User: The target is ribosome maturation factor RimM from Sphingomonadaceae, possibly a single domain of it.

Target sequence: MPTDKPVTLAVVAGAHGVTGEVRLKLFGEGVAALKRYRAFNDSALTVEKLREDGKGGAVARLAGVTDRNAAEALRGTLLTV

Starting nanobody sequence: QVQLQESGGGLVQPGGSLRLSCAASGRTDGIIRASWFRQAPGKEREFVAVARVRNGNTFYADSVQGRFTVSRDDAKNTVYLQMNSLKPEDTAVYYCAILRRDSSGRLYGYWGQGTQVTVSS

Reply: All structures and outcomes here are computed rather than measured, with each effect drawn from comparing predicted interfaces.

User: Numbering each chain sequentially, the first mutant changes the nanobody's arginine 33 to phenylalanine in CDR1 and arginine 52 to valine in CDR2. Does that hurt binding?

Reply: The starting design has no reliable placement on RimM, so neither arginine has known partners. Yes, the pair is predicted to hurt binding. The mutant cannot be placed reliably either, leaving no contacts to explain why.

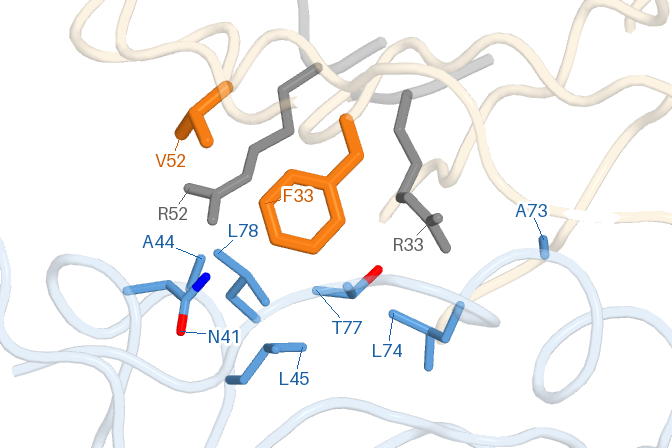
Arginine 33 to phenylalanine and arginine 52 to valine, with old side chains gray, new ones orange, and target residues including Leu45, Ala73 and Leu74 blue. These views use one predicted model apiece and draw its polar contacts as dashes; the text counts only contacts that most of the models share.

User: How would arginine 101 to tyrosine and arginine 106 to tyrosine, both in CDR3, change engagement with the target?

Reply: They weaken predicted engagement. Two positive charges give way to aromatic rings, and the binding position remains unresolved.

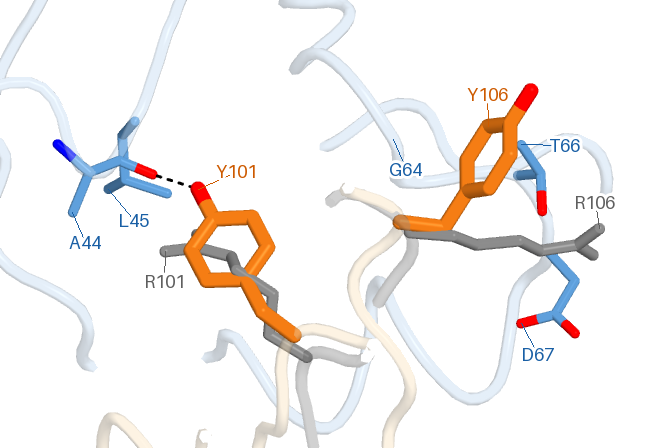
Arginine 101 to tyrosine and arginine 106 to tyrosine, with target Ala44, Thr66 and Asp67.

User: Is leucine 99 to proline with arginine 106 to aspartate predicted to strengthen or weaken binding?

Reply: It is predicted to weaken it. Proline restricts the CDR3 backbone and aspartate reverses a charge, but the modelled complex is too uncertain to blame either.

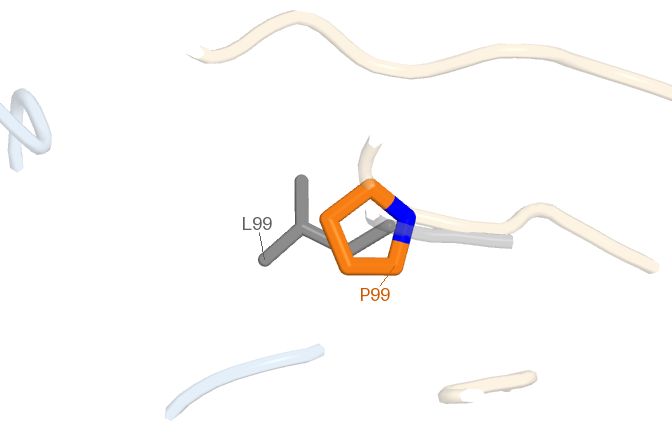
Leucine 99 to proline, with the old binder laid onto the new pose and no target residue close enough to draw.

User: Is binding preserved with phenylalanine 59 to isoleucine in CDR2 and leucine 99 to tryptophan in CDR3?

Reply: No, predicted binding is reduced. Removing a ring from one loop and adding one to another yields no dependable interface.

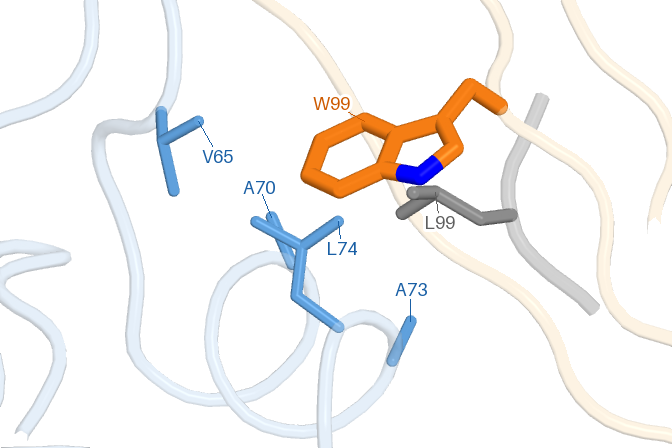
Leucine 99 to tryptophan, with target Val65, Ala70, Ala73 and Leu74.

User: What is the expected outcome of serine 35 to threonine in CDR1 and arginine 106 to leucine in CDR3?

Reply: Probably diminished binding. Both positions become more hydrophobic, but what they would touch is unclear.

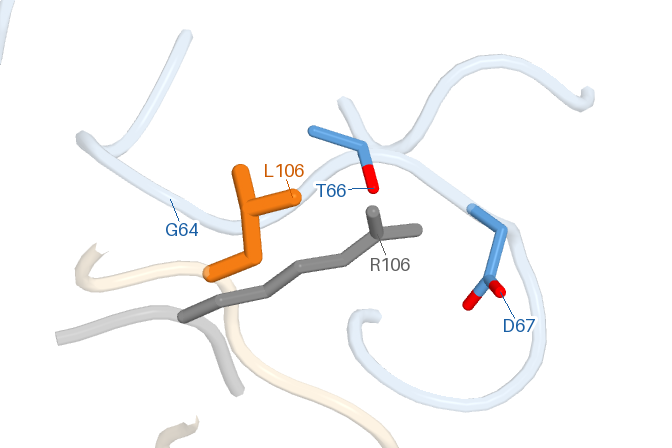
Arginine 106 to leucine, with target Gly64, Thr66 and Asp67.

User: Do arginine 33 to lysine and, in CDR3, leucine 107 to glycine hurt binding?

Reply: Yes, they are predicted to hurt it. Lysine keeps the charge, while glycine removes a hydrophobic side chain and may loosen the loop, though no trustworthy contacts support that explanation.

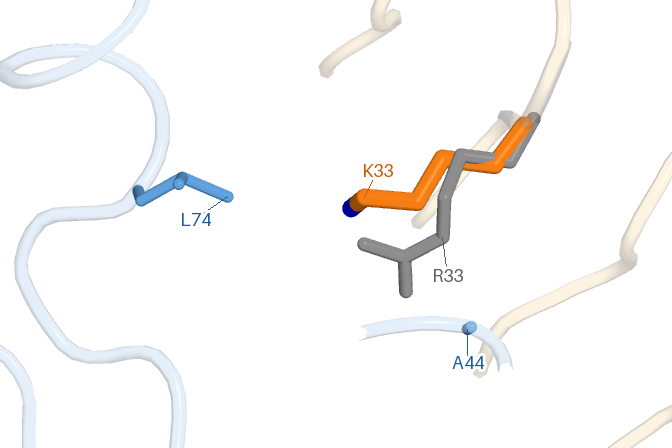
Arginine 33 to lysine, with target Ala44 and Leu74 and the old binder laid onto the new pose.

User: How would arginine 33 to glutamine and leucine 107 to asparagine change engagement?

Reply: They weaken modelled engagement. Neutral amides at these same two positions also leave the nanobody without a clear site.

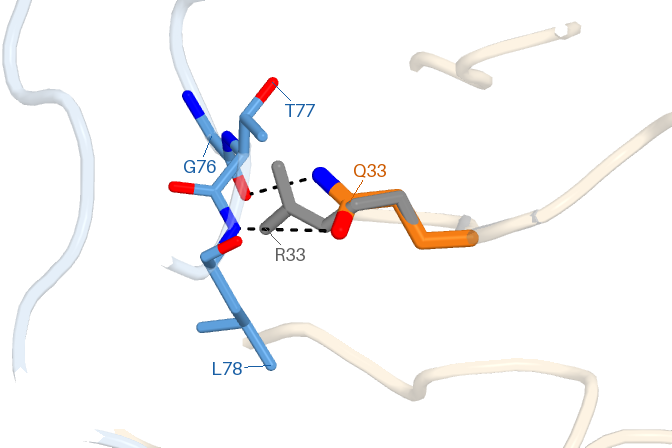
Arginine 33 to glutamine, with target Gly76, Thr77 and Leu78 and the old binder superimposed on the new pose.

User: Is arginine 52 to serine, with glycine 105 to glutamate in CDR3, predicted to strengthen or weaken binding?

Reply: Neither; predicted binding stays about the same. The net charge shifts in the negative direction without settling the placement, and the pair is not kept.

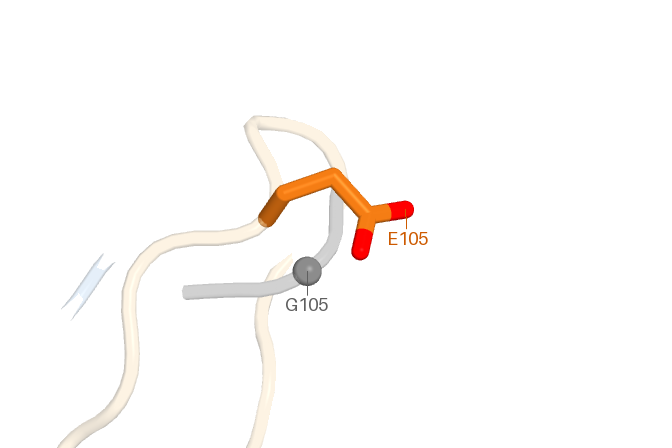
Glycine 105 to glutamate, with no target residue near enough to show.

User: Is binding preserved with phenylalanine 59 to tryptophan and, in CDR3, glycine 109 to serine?

Reply: No, it is predicted to fall. Both residues grow, but the geometry is too doubtful to say whether size is the cause.

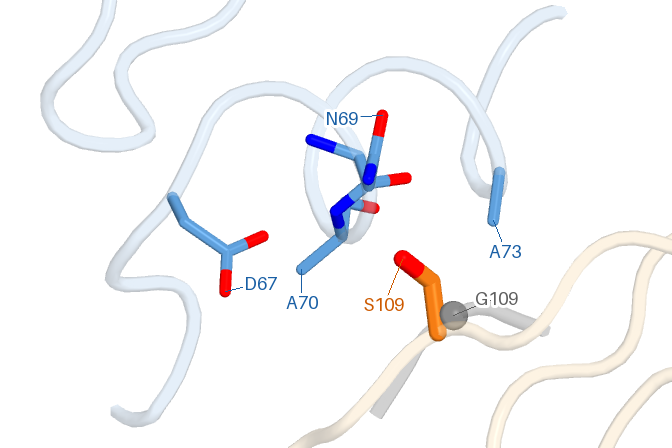
Glycine 109 to serine, with target Asp67, Asn69, Ala70 and Ala73.

User: What is the expected outcome of valine 50 to asparagine in CDR2 and leucine 107 to histidine?

Reply: Probably diminished binding. Two hydrophobic side chains become more polar, again with no interface firm enough to interpret. The starting sequence is still the best design so far.

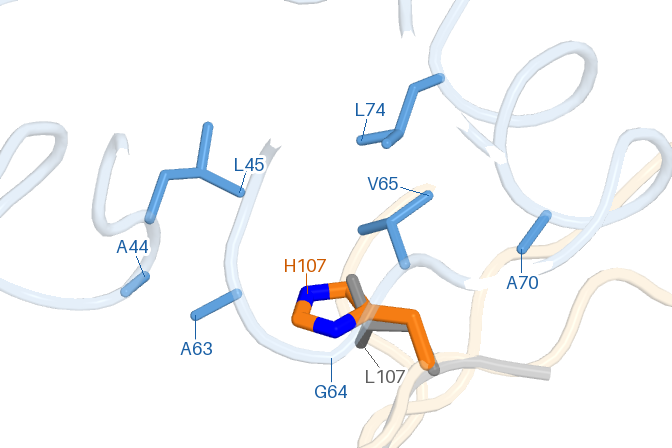
Leucine 107 to histidine, with target residues including Leu45, Gly64 and Val65.

User: Do arginine 52 to tryptophan and phenylalanine 59 to arginine, both in CDR2, hurt binding?

Reply: No, they are predicted to help, and the nanobody now takes a defined position. Its Trp52 rests against target Leu45 and Thr77, while its Arg59 hydrogen bonds to the backbone of target Gly76 and lies along Leu78. A broad ring covering nonpolar surface and a long hydrogen bond donor plausibly anchor the loop, though their contributions cannot be separated. This becomes the best design so far.

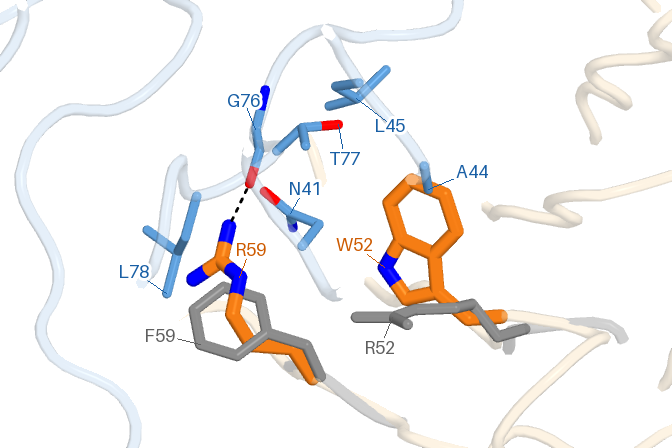
Arginine 52 to tryptophan and phenylalanine 59 to arginine, with target Leu45, Gly76, Thr77 and Leu78 and the old binder laid onto the new pose.

User: How would isoleucine 32 to leucine and arginine 33 to phenylalanine, in CDR1, change that design's engagement?

Reply: Ile32 has no consistent partner, while Arg33 touches target Leu74 and hydrogen bonds to Thr77 and the Ala73 backbone. The mutations greatly strengthen predicted engagement, and both carry forward.

Leu32 only grazes target Ala44, and Phe33 sits against target Ala73 and Leu74. Elsewhere, the binder's Trp52 gains contact with target Asn41, and its Asn55 loses a hydrogen bond to target Asp42. The nonpolar helical patch may suit a ring better than a charge, although Leu32 could also contribute. Phe33 fares worse in the first mutant, alongside Val52, so any benefit may depend on the CDR2 around it.

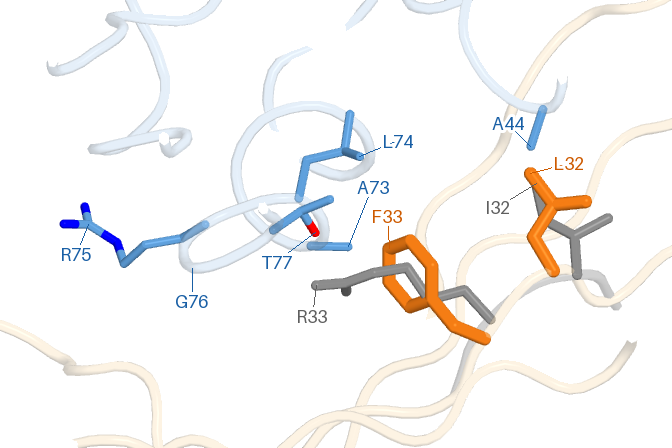
Isoleucine 32 to leucine and arginine 33 to phenylalanine, with target Ala44, Ala73, Leu74 and Thr77.

User: Is tyrosine 108 to glutamate with glycine 109 to glutamine, in CDR3, predicted to strengthen or weaken binding?

Reply: Tyr108 brushes target Ala70, and Gly109 lightly touches target Asn69, Ala70 and Ala73. The pair is predicted to weaken binding severely and is dropped. The nanobody loses its defined placement. Glycine may allow a close approach to the helix that glutamine obstructs, but replacing the neighboring ring with a charge could matter too.

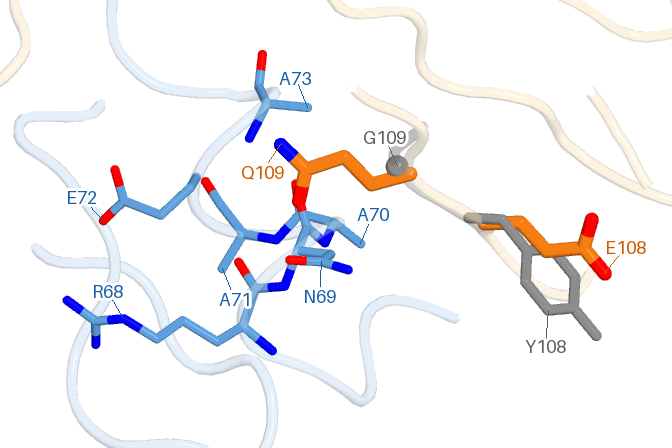
Tyrosine 108 to glutamate and glycine 109 to glutamine, laid onto the earlier design's pose beside target Asn69, Ala70 and Ala73.

User: Is binding preserved with valine 50 to threonine in CDR2 and serine 103 to aspartate in CDR3?

Reply: Neither original residue touches the target consistently. Predicted binding is preserved and improved, making this the best design so far. Thr50 and Asp103 have no regular partners either, so contacts do not explain the gain.

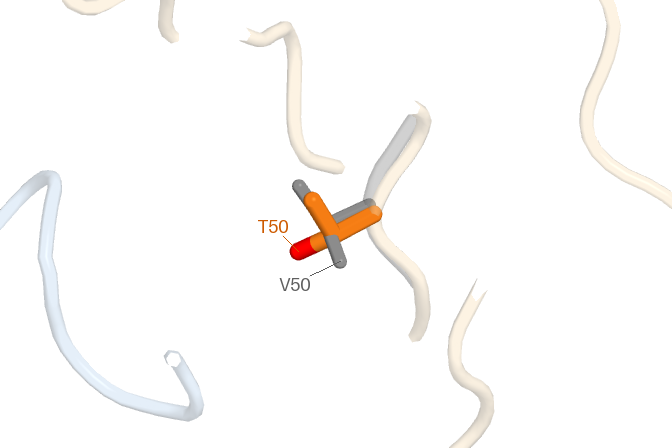
Valine 50 to threonine, with no target residue close enough to draw.

User: What is the expected outcome of tryptophan 52 to threonine and arginine 54 to asparagine in CDR2?

Reply: Trp52 now covers target Asn41, Ala44 and Leu45, and Arg54 hydrogen bonds to the backbone of target Asp42. The expected outcome is greatly diminished binding, so both residues stay.

Thr52 makes no lasting contact, and Asn54 only skims target Asn41, Asp42 and Ala44. The binder's Phe33 trades target Ala73 for Leu45, and its Asn55 regains the bond to target Asp42. The shorter side chains probably cannot reach across this patch.

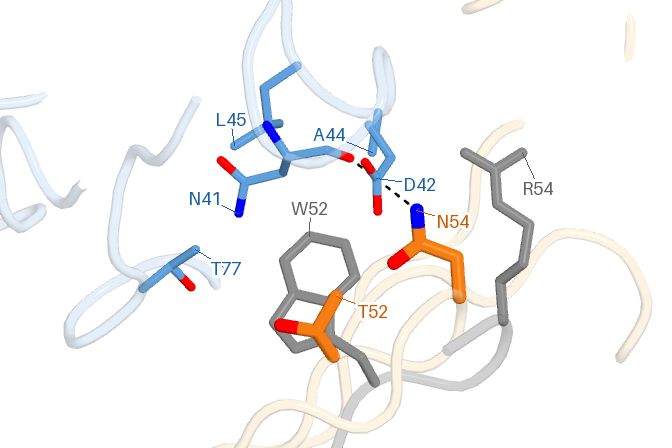
Tryptophan 52 to threonine and arginine 54 to asparagine, with target Asn41, Asp42, Ala44 and Leu45.

User: Do tyrosine 108 to arginine and glycine 109 to phenylalanine hurt binding?

Reply: Tyr108 and Gly109 still make only glancing contact with the target helix around Ala70. Yes, the mutations hurt predicted binding badly and are discarded. The placement again becomes uncertain. Since opposite charges at 108 give similar results, losing tyrosine or crowding position 109 seems a likelier cause than the sign of the charge.

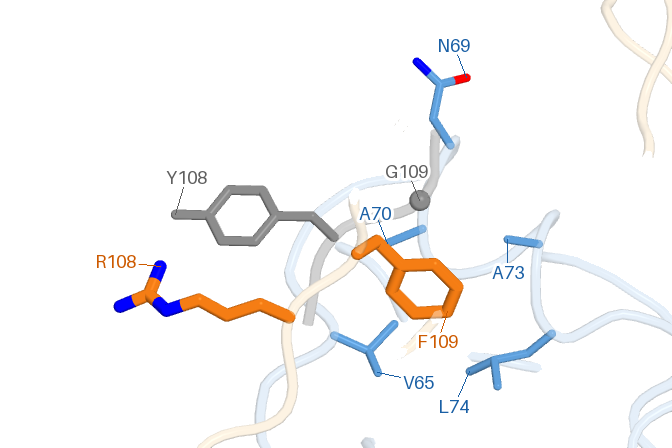
Tyrosine 108 to arginine and glycine 109 to phenylalanine, with target Asn69, Ala70, Ala73 and Leu74.

User: How would arginine 106 to tyrosine and glycine 109 to serine change engagement?

Reply: Arg106 hydrogen bonds to target Thr66 and forms a salt bridge with Asp67, while Gly109 grazes the helix. Predicted engagement weakens sharply, and neither mutation is kept.

Tyr106 leans on target Thr66 but makes neither polar interaction. Ser109 hydrogen bonds to the backbone of target Asn69 and contacts Ala70, while the binder's Trp111 loses its own bond to that backbone. Binder Trp52 gains contact with target Thr77. The lost charge pairing is a plausible cause, though even a small side chain at 109 may disturb the fit.

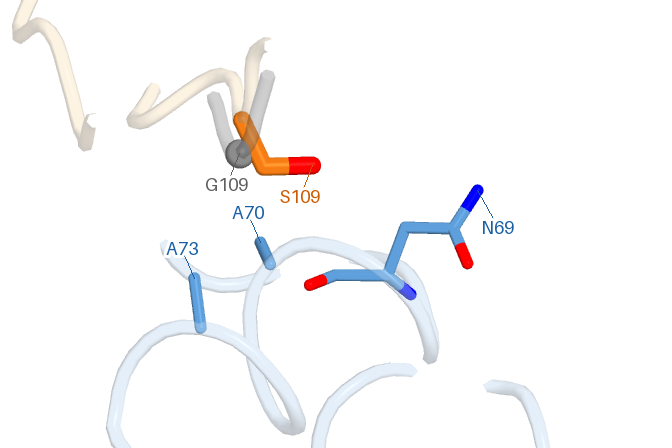
Glycine 109 to serine, with target Asn69, Ala70 and Ala73.

User: Is phenylalanine 33 to methionine with leucine 107 to isoleucine predicted to strengthen or weaken binding?

Reply: Phe33 presses against target Ala73 and Leu74. Leu107 lies against target Gly64 and Val65, sharing a backbone hydrogen bond with Gly64. The pair is predicted to weaken binding greatly and is not kept.

Ile107 retains those contacts, whereas Met33 only brushes target Ala73, Leu74 and Thr77. New contacts from binder Trp52 to target Thr77 and binder Leu99 to target Ala73 do not compensate. This suggests that flexible methionine replaces the flat ring poorly, although isoleucine's different branching may also cost something.

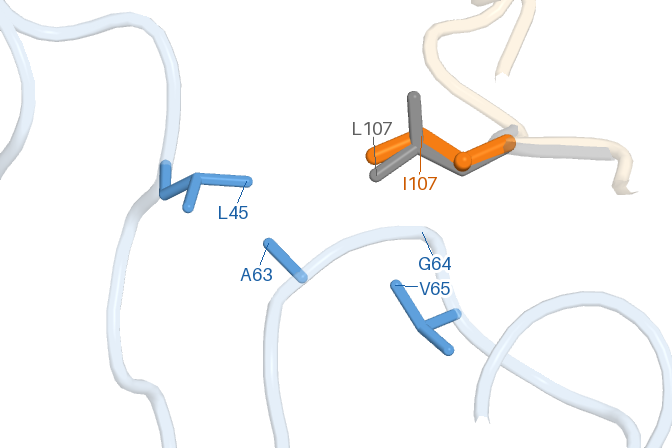
Leucine 107 to isoleucine, with target Leu45, Ala63, Gly64 and Val65.

User: Which design is best overall?

Reply: It combines isoleucine 32 to leucine, arginine 33 to phenylalanine, valine 50 to threonine, arginine 52 to tryptophan, phenylalanine 59 to arginine and serine 103 to aspartate. Its interface is confidently modelled, and its predicted binding is far better than the starting design's.

Final sequence: QVQLQESGGGLVQPGGSLRLSCAASGRTDGILFASWFRQAPGKEREFVATAWVRNGNTRYADSVQGRFTVSRDDAKNTVYLQMNSLKPEDTAVYYCAILRRDDSGRLYGYWGQGTQVTVSS

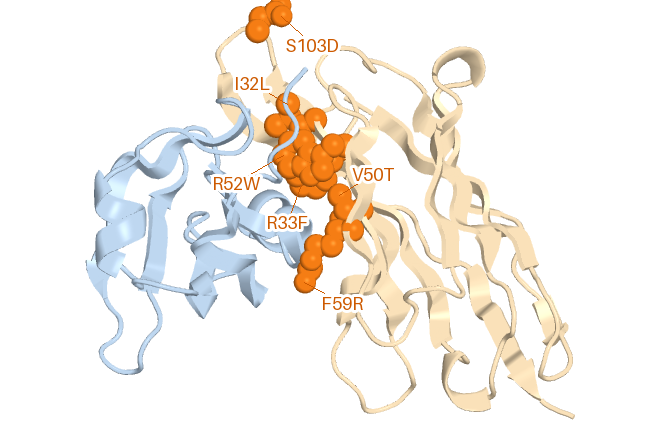
The whole final complex, with the target pale blue, the binder pale orange and side chains that differ from the start as orange spheres.

User: What does this target want from a binder?

Reply: The predictions favor aromatic side chains at binder positions 33 and 52: phenylalanine against target Ala73 and Leu74, and tryptophan over target Asn41, Ala44 and Leu45. Binder Leu99 and Leu107 extend the nonpolar contact to target Ala70, Leu74 and Val65. The framework joins in, with Phe37, Phe47 and Trp111 covering much of the target stretch from Glu72 to Gly76.

Around that core, they favor long hydrogen bond donors. Binder Arg54, Arg59 and Arg101 reach the target backbone at Asp42, Gly76 and Ala44 respectively, and binder Arg106 pairs with target Thr66 and Asp67.

They disfavor shortening residues 52 and 54 together, and mutants that give up Phe33, Arg106 or the Tyr108 and Gly109 pair. Every mutant that enlarges Gly109 fares worse, so light contact need not mean spare room. Because all the mutations come in pairs, each preference for a single position remains an inference.